# Side-chain substitutions in a minibinder against a RelE/ParE family toxin

A binder for this site must cover a patch of nonpolar side chains while accommodating the charged and polar groups around it. The target, a type II toxin-antitoxin system RelE/ParE family toxin from Mucilaginibacter, presents aromatic and aliphatic residues on its strands, bordered by a partly acidic helix and by loops. The binder is a helical protein of 65 residues.

Target sequence: MKFEIVFSDAAHETFTAIQSQILDKWGKKSVIKFEKRVLKILEIISVSPFIYEAANINVNVRKASVHKNCSCFYKIGETSITVLFFWDNRQEPM

Starting binder sequence: MSEENRRLIREFIEAAKKGDKEKMKEAFFKLMARPEGLEDFVYVGMRLPPPVRKVMREYIHKYFN

In silico complex, binder last:
Amino acid sequence: MKFEIVFSDAAHETFTAIQSQILDKWGKKSVIKFEKRVLKILEIISVSPFIYEAANINVNVRKASVHKNCSCFYKIGETSITVLFFWDNRQEPM
Amino acid sequence: MSEENRRLIREFIEAAKKGDKEKMKEAFFKLMARPEGLEDFVYVGMRLPPPVRKVMREYIHKYFN
Repeated sequence: MKFEIVFSDAAHETFTAIQSQILDKWGKKSVIKFEKRVLKILEIISVSPFIYEAANINVNVRKASVHKNCSCFYKIGETSITVLFFWDNRQEPM
Repeated sequence: MSEENRRLIREFIEAAKKGDKEKMKEAFFKLMARPEGLEDFVYVGMRLPPPVRKVMREYIHKYFN
């Protein structure tokens, strides 16, 4: 079964903020690489939503690593997965 | 965003301005128990001045890592 992926408002805004930061600092090639990493993670989650560990504070919130400095937080519904936000581990939230 | 989530986020922000760590923690955990609490916390945090945003970011790092 493949879950539908839904972005929260925070997910849209944090994703866009990270894209802008990457573009400004490293250019378009790096943005495309980031986008490809995100798509790969979302495909994995859509097929195997429980593959990544849940947070201690809330077992319904899970954290997937996009790369060493960026995480994707999501929650699992009955037929859909809500991406909650993207998070840059080294810098302020986007 | 629900009005209760907005109220809890406001309580967290006001407690942060006063340095009232007990009230910050109380508001945060009440918010985390609510529907959409976490993503609403992040959403509002993106719109706040850097000092308050830094505190909100520290809470995410502490409790979700």

The structures described here are computed models, so every effect on binding is a prediction rather than a measurement.

Initially, the binder's third helix places L38 and V42 against the target's strands, Y43 and M46 against its helix, and E39 and R47 in salt bridges. Binder R57 and I60, in the fourth helix, meet target W87, while F29, M32, Y63 and F64 gather around target I57. Each design is made from, and compared with, the template: the most favorable sequence up to that point.

## Y43A + R57K

Y43A + R57K is computed to be unfavorable. Y43 covers target D9, A10 and E13, whereas alanine only grazes the latter two, and binder M46 also loses E13. Lysine still lies against target W87 and reaches P93, but gives up arginine's contact with Q91 and hydrogen bond to the D88 backbone. Either the lost ring or the lost guanidinium could explain the decline.

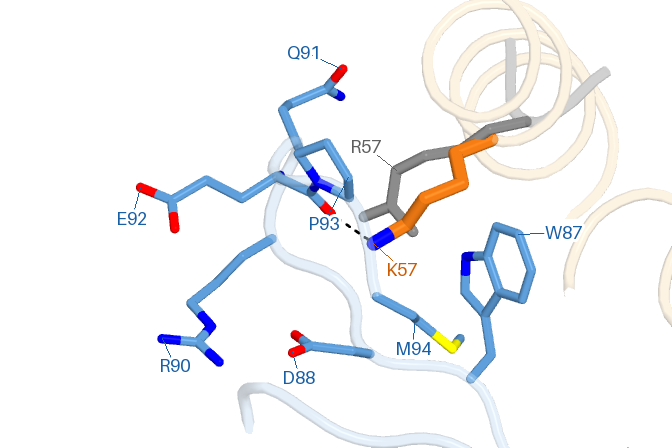
R57K near target W87, D88 and P93, with the old side chain gray, the new one orange and target residues blue. Here and below, any dashes link polar atoms that lie close in one sampled model; only those that persist from model to model count as bonds in the text.

## F29L + L38F + V42I

With F29L + L38F + V42I, predicted binding is much weaker, and the binder cannot be placed reliably. In the template, F29 touches target I57, L38 meets V61 and F85, and V42 rests against F85 and W87. Enlarging both third-helix residues may crowd the strands, although the new contacts are unknown.

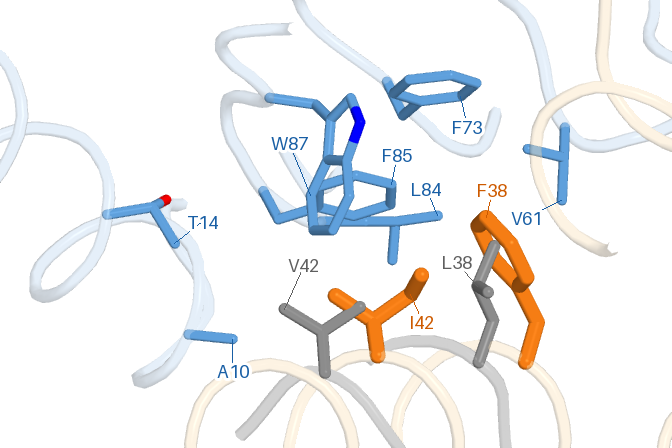
L38F and V42I beside target V61, F85 and W87.

## F29Q + V42L

F29Q + V42L is expected to hurt greatly and yields no dependable arrangement of the complex. Glutamine puts a polar amide where a ring met target I57, and leucine lengthens the side chain facing F85 and W87. Either could disturb the nonpolar fit.

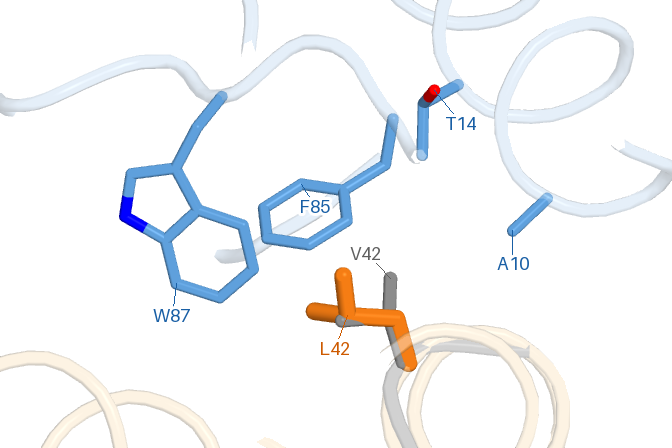
V42L, superimposed on the template's pose, near target F85 and W87.

## F29Y + R53Y

The pair F29Y + R53Y is predicted to destabilize the complex severely, leaving its geometry uncertain. The first substitution adds a hydroxyl to the ring beside target I57, and the second removes a charged residue that only brushes target P93. These modest contacts do not explain so large an effect.

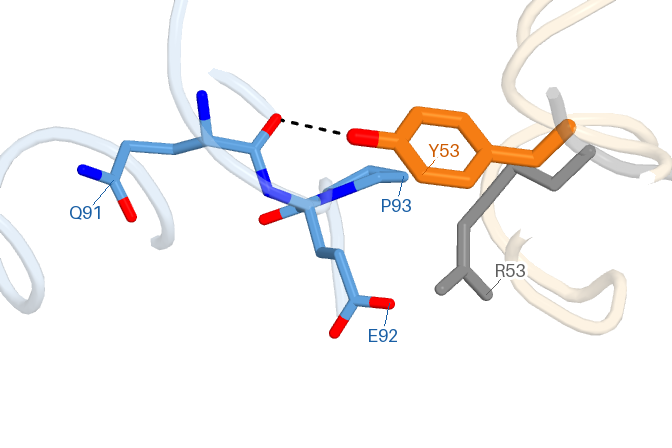
R53Y near target Q91, E92 and P93.

## V42A + R57F

For V42A + R57F, the modelled interaction gets far weaker, with no trustworthy binding mode. Both original residues touch target W87. Alanine may leave a gap there, while phenylalanine cannot reproduce arginine's hydrogen bond to the target D88 backbone.

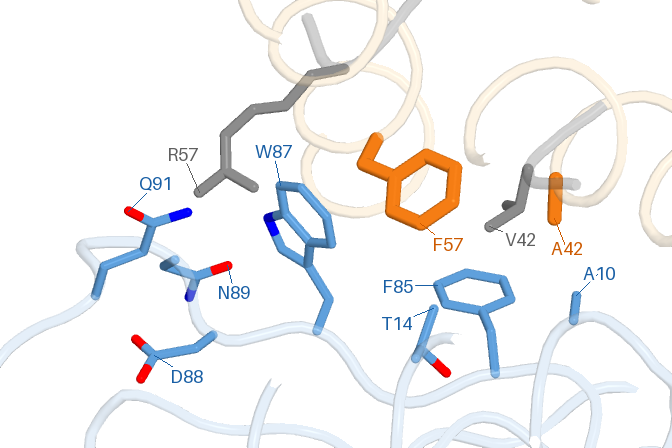
R57F and V42A around target F85, W87 and D88.

## F29L + P50K

F29L + P50K is computed to be favorable and becomes the template. Leucine touches target I57 more lightly than phenylalanine did, and lysine grazes target P93, where proline had no persistent contact. Hydrogen bonds involving backbone appear elsewhere, from binder M32 to target N58 and from binder F64 to target K63.

The gain may therefore reflect a small resettling of the binder, though neither substitution can be credited alone. Leucine is evidently tolerated at position 29, which casts suspicion on its companions in F29L + L38F + V42I.

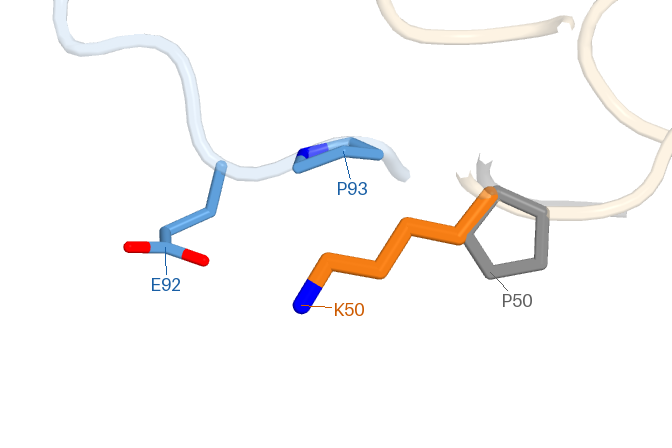
P50K beside target E92 and P93.

## V42A + Y43D

Predicted binding is far weaker with V42A + Y43D, and no reliable complex emerges. Alanine offers less surface to target F85 and W87. Aspartate replaces the ring covering target D9, A10 and E13 with a negative charge, which the two acidic residues would plausibly repel.

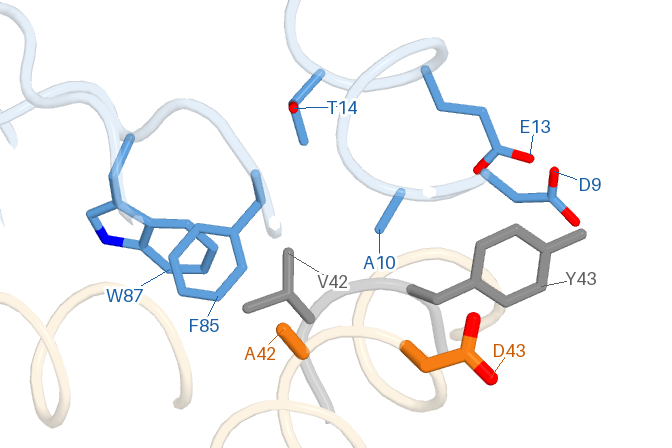
Y43D and V42A near target D9, A10, E13 and W87.

## H61Y + N65D

H61Y + N65D is computed to be highly unfavorable, and the binder's position is unresolved. H61 has no lasting target contact, while N65 hydrogen-bonds to target K63. Aspartate might seem a good partner for that lysine, so the existing contacts offer no clear explanation.

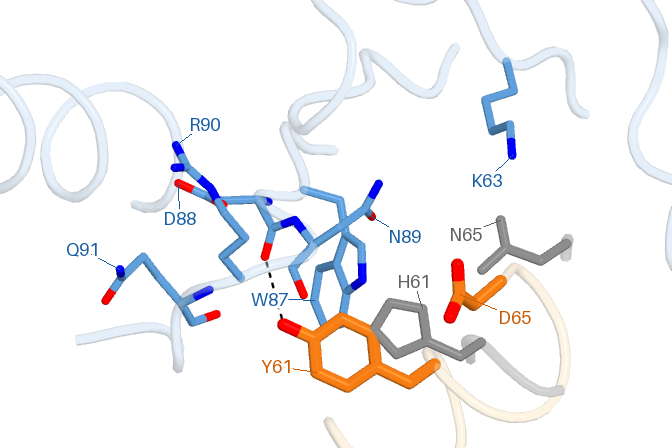
H61Y and N65D near target K63, W87 and N89.

## L38V + E39D

Together, L38V + E39D are expected to hurt substantially, giving no credible placement. L38 contacts target V61 and F85, and E39 lies against L84 while forming a salt bridge with K75. Aspartate keeps the charge but may lack the reach, and both replacements favor a helix less than the originals do.

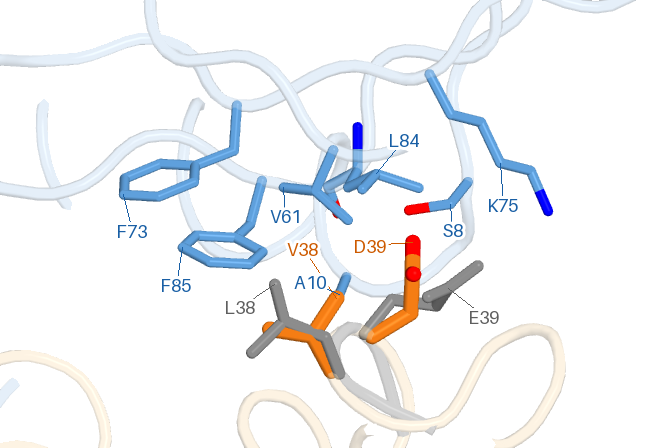
E39D and L38V, overlaid on the template's pose, near target K75, L84 and F85.

## E39T + H61Q

The modelled interaction gets weaker with E39T + H61Q. Threonine loses the salt bridge to target K75 and only skims S8, A10 and L84. Glutamine makes faint contact with target W87 and N89, and binder N65 gains a backbone hydrogen bond with target K63. These additions apparently fail to offset the loss of glutamate's charge and length.

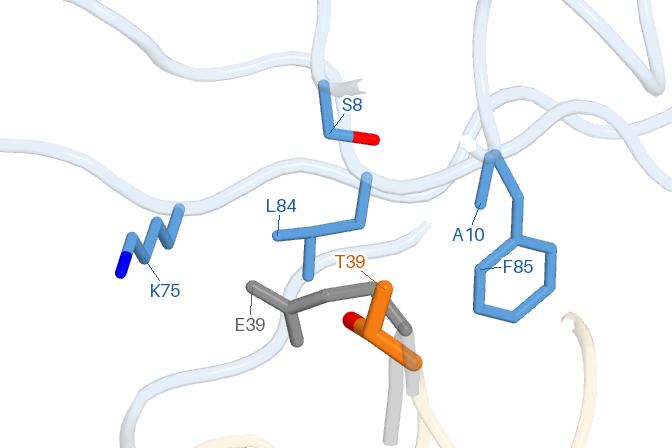
E39T among target S8, A10, K75 and L84.

## E39R + V42P

E39R + V42P is predicted to destabilize the complex greatly, and its structure is in doubt. Arginine reverses the charge facing target K75. Proline, replacing the valine against target F85 and W87, lacks a backbone NH and could distort the third helix.

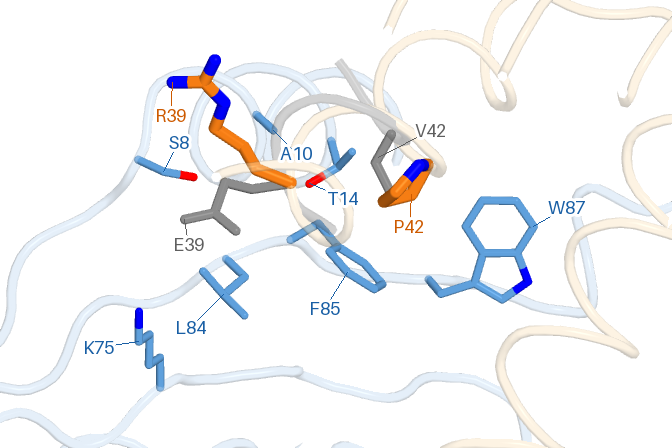
E39R and V42P near target K75, F85 and W87.

## M56V + H61D

M56V + H61D is predicted to stabilize the complex, and both substitutions are carried forward. Position 56 has no regular target contact before or after. Aspartate, unlike the histidine it replaces, hydrogen-bonds to target W87, whose indole NH is a natural partner for a carboxylate.

Binder M46 shifts from target E13 and T14 to W87, and binder I60 gains target F85, although the hydrogen bond from binder M32 to target N58 disappears. Closer engagement of the aromatic patch is a plausible reason for the gain, but an indirect contribution from V56 remains possible.

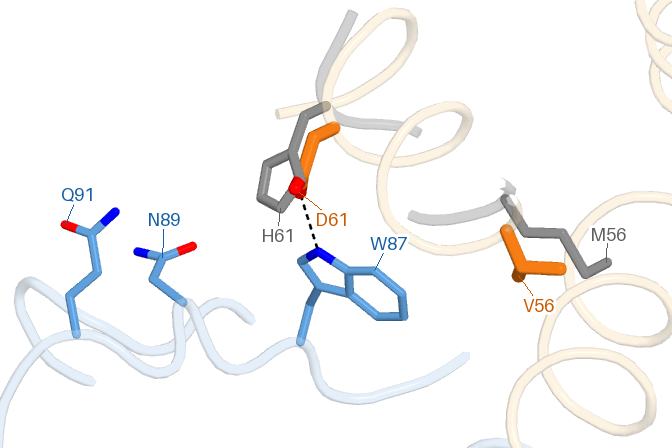
H61D and M56V with target W87, N89 and Q91.

## F28L + V42F + D61S

With F28L + V42F + D61S, the modelled interaction gets much weaker and the binding mode is indeterminate. F28 has only marginal contact with target I57. The likelier difficulties are a bulky ring where V42 meets target F85, and a serine that may be too short to keep aspartate's hydrogen bond to target W87.

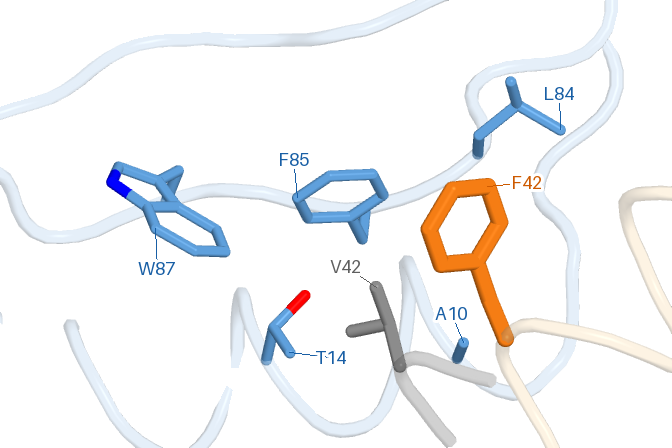
V42F near target A10, F85 and W87.

## L38A + R47K + N65Q

L38A + R47K + N65Q is expected to help and supplies the next template. Some contacts nevertheless diminish: alanine gives up target V61 and only brushes L84 and F85, while lysine grazes target E13 without arginine's salt bridge.

At the binder's C terminus, the N65 hydrogen bond to target K63 gives way to a main-chain hydrogen bond between Q65 and target N56. Binder Y63 forms another with target I57, and binder F64 moves from target A55 to F85. A smaller residue at position 38 may let this end settle against the target loop, although the substitutions are not tested separately.

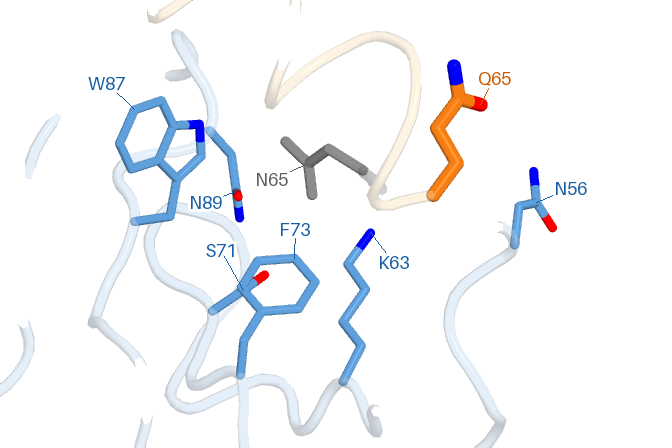
N65Q near target N56, K63 and F73.

## A38L + V56L

A38L + V56L is computed to be strongly unfavorable. The restored leucine at position 38 regains target V61 and F85, while position 56 stays away from the target. Binder F64 returns from target F85 to A55, Y63 loses its main-chain bond to target I57, and M46 leaves target W87 for E13 and T14.

This reversal suggests that L38 competes with F64 for room near target F85, so that better local contact costs more elsewhere. V56L may also contribute, particularly as M46 previously moved when position 56 changed.

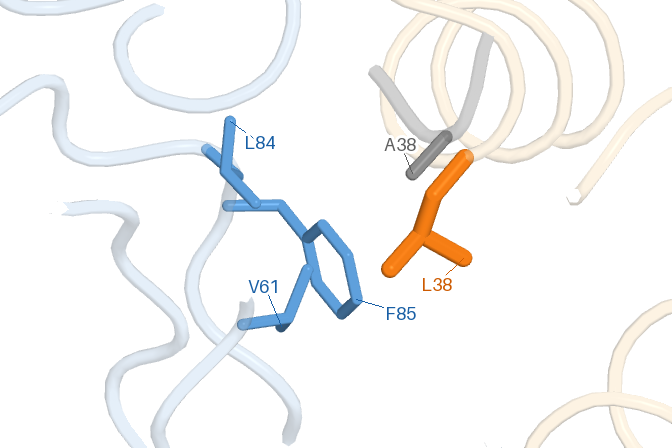
A38L beside target V61, L84 and F85.

## I60V + D61P

For I60V + D61P, predicted binding is much weaker, without a dependable model of the interface. Valine trims the side chain spanning target F85 and W87. Proline removes the carboxylate that bonds to W87 and may also bend the fourth helix.

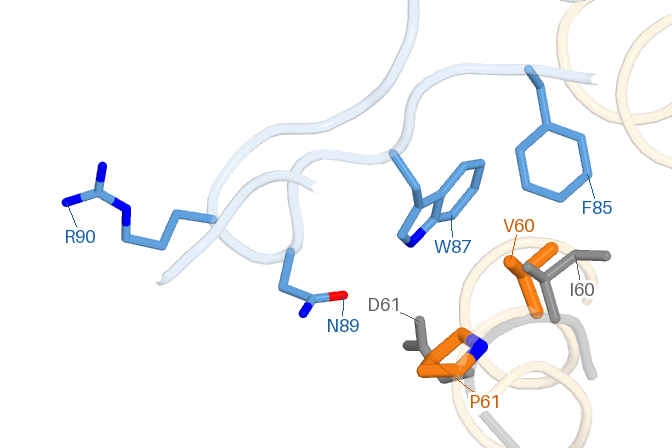
I60V and D61P near target F85, W87 and N89.

## M32L + K47A + I60M

The combination M32L + K47A + I60M is predicted to destabilize the complex markedly, with no convincing placement of the binder. K47 has little contact with target E13 to lose. M32 meets target I57 and I60 meets F85 and W87, so side-chain shape may matter at these positions even when nonpolar character is preserved.

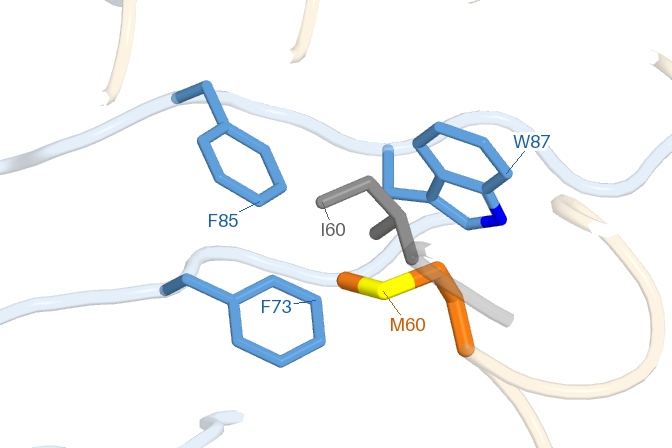
I60M near target F73, F85 and W87.

## L29I + M32Q

L29I + M32Q is expected to hurt considerably, and the binder's orientation is uncertain. L29 lightly touches target I57, against which M32 rests more fully. Glutamine brings a polar group to that nonpolar contact, while isoleucine's branching near the backbone could disturb the second helix.

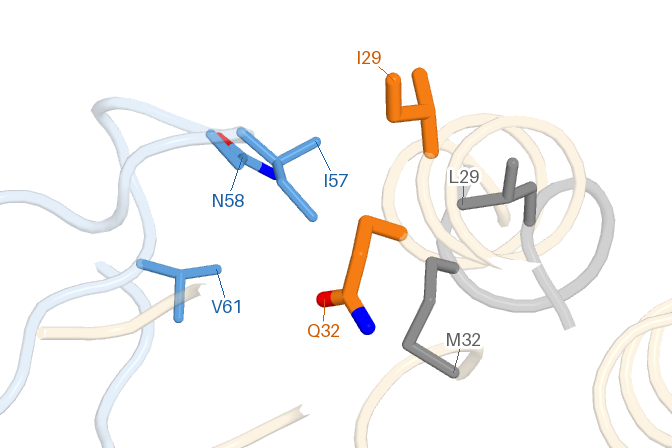
M32Q and L29I near target I57, N58 and V61.

## What the target asks of a binder

The best design overall carries F29L + L38A + R47K + P50K + M56V + H61D + N65Q. Its predicted binding is much stronger than that of the starting binder, and its interface is modelled with confidence.

Final binder sequence: MSEENRRLIREFIEAAKKGDKEKMKEAFLKLMARPEGAEDFVYVGMKLPKPVRKVVREYIDKYFQ

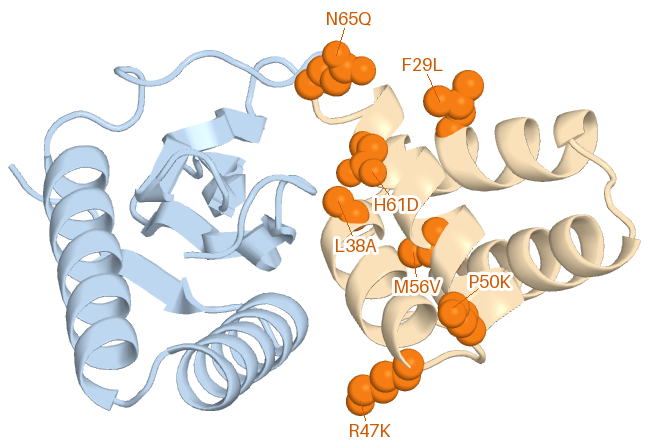
The whole final complex, with the target pale blue, the binder pale orange and side chains that differ from the start as orange spheres.

The predictions favor closely fitted nonpolar side chains around target F85 and W87, supplied by binder V42, M46, I60 and F64. Every design replacing V42 or I60 is computed to be far less favorable, although each also contains other substitutions. Polar groups complete this region, with binder D61 bonding to target W87 and binder R57 to the target D88 backbone.

At the margins, the models favor the ring of binder Y43 over the target helix, and the long side chain of binder E39, which finally lies against target S8 and L84 without its original salt bridge. Target I57 is covered by nonpolar surface from binder M32, Y63 and F64, while Y63 and Q65 pair with the backbone of the same loop. In this arrangement, a small residue appears to suit binder position 38.

The predictions argue against resizing V42, placing proline in the contacting helices, shortening or reversing the charge of E39, and introducing an acid at position 43 or a polar amide at position 32. Since the substitutions are made in groups, these preferences remain inferences about how the side chains fit together.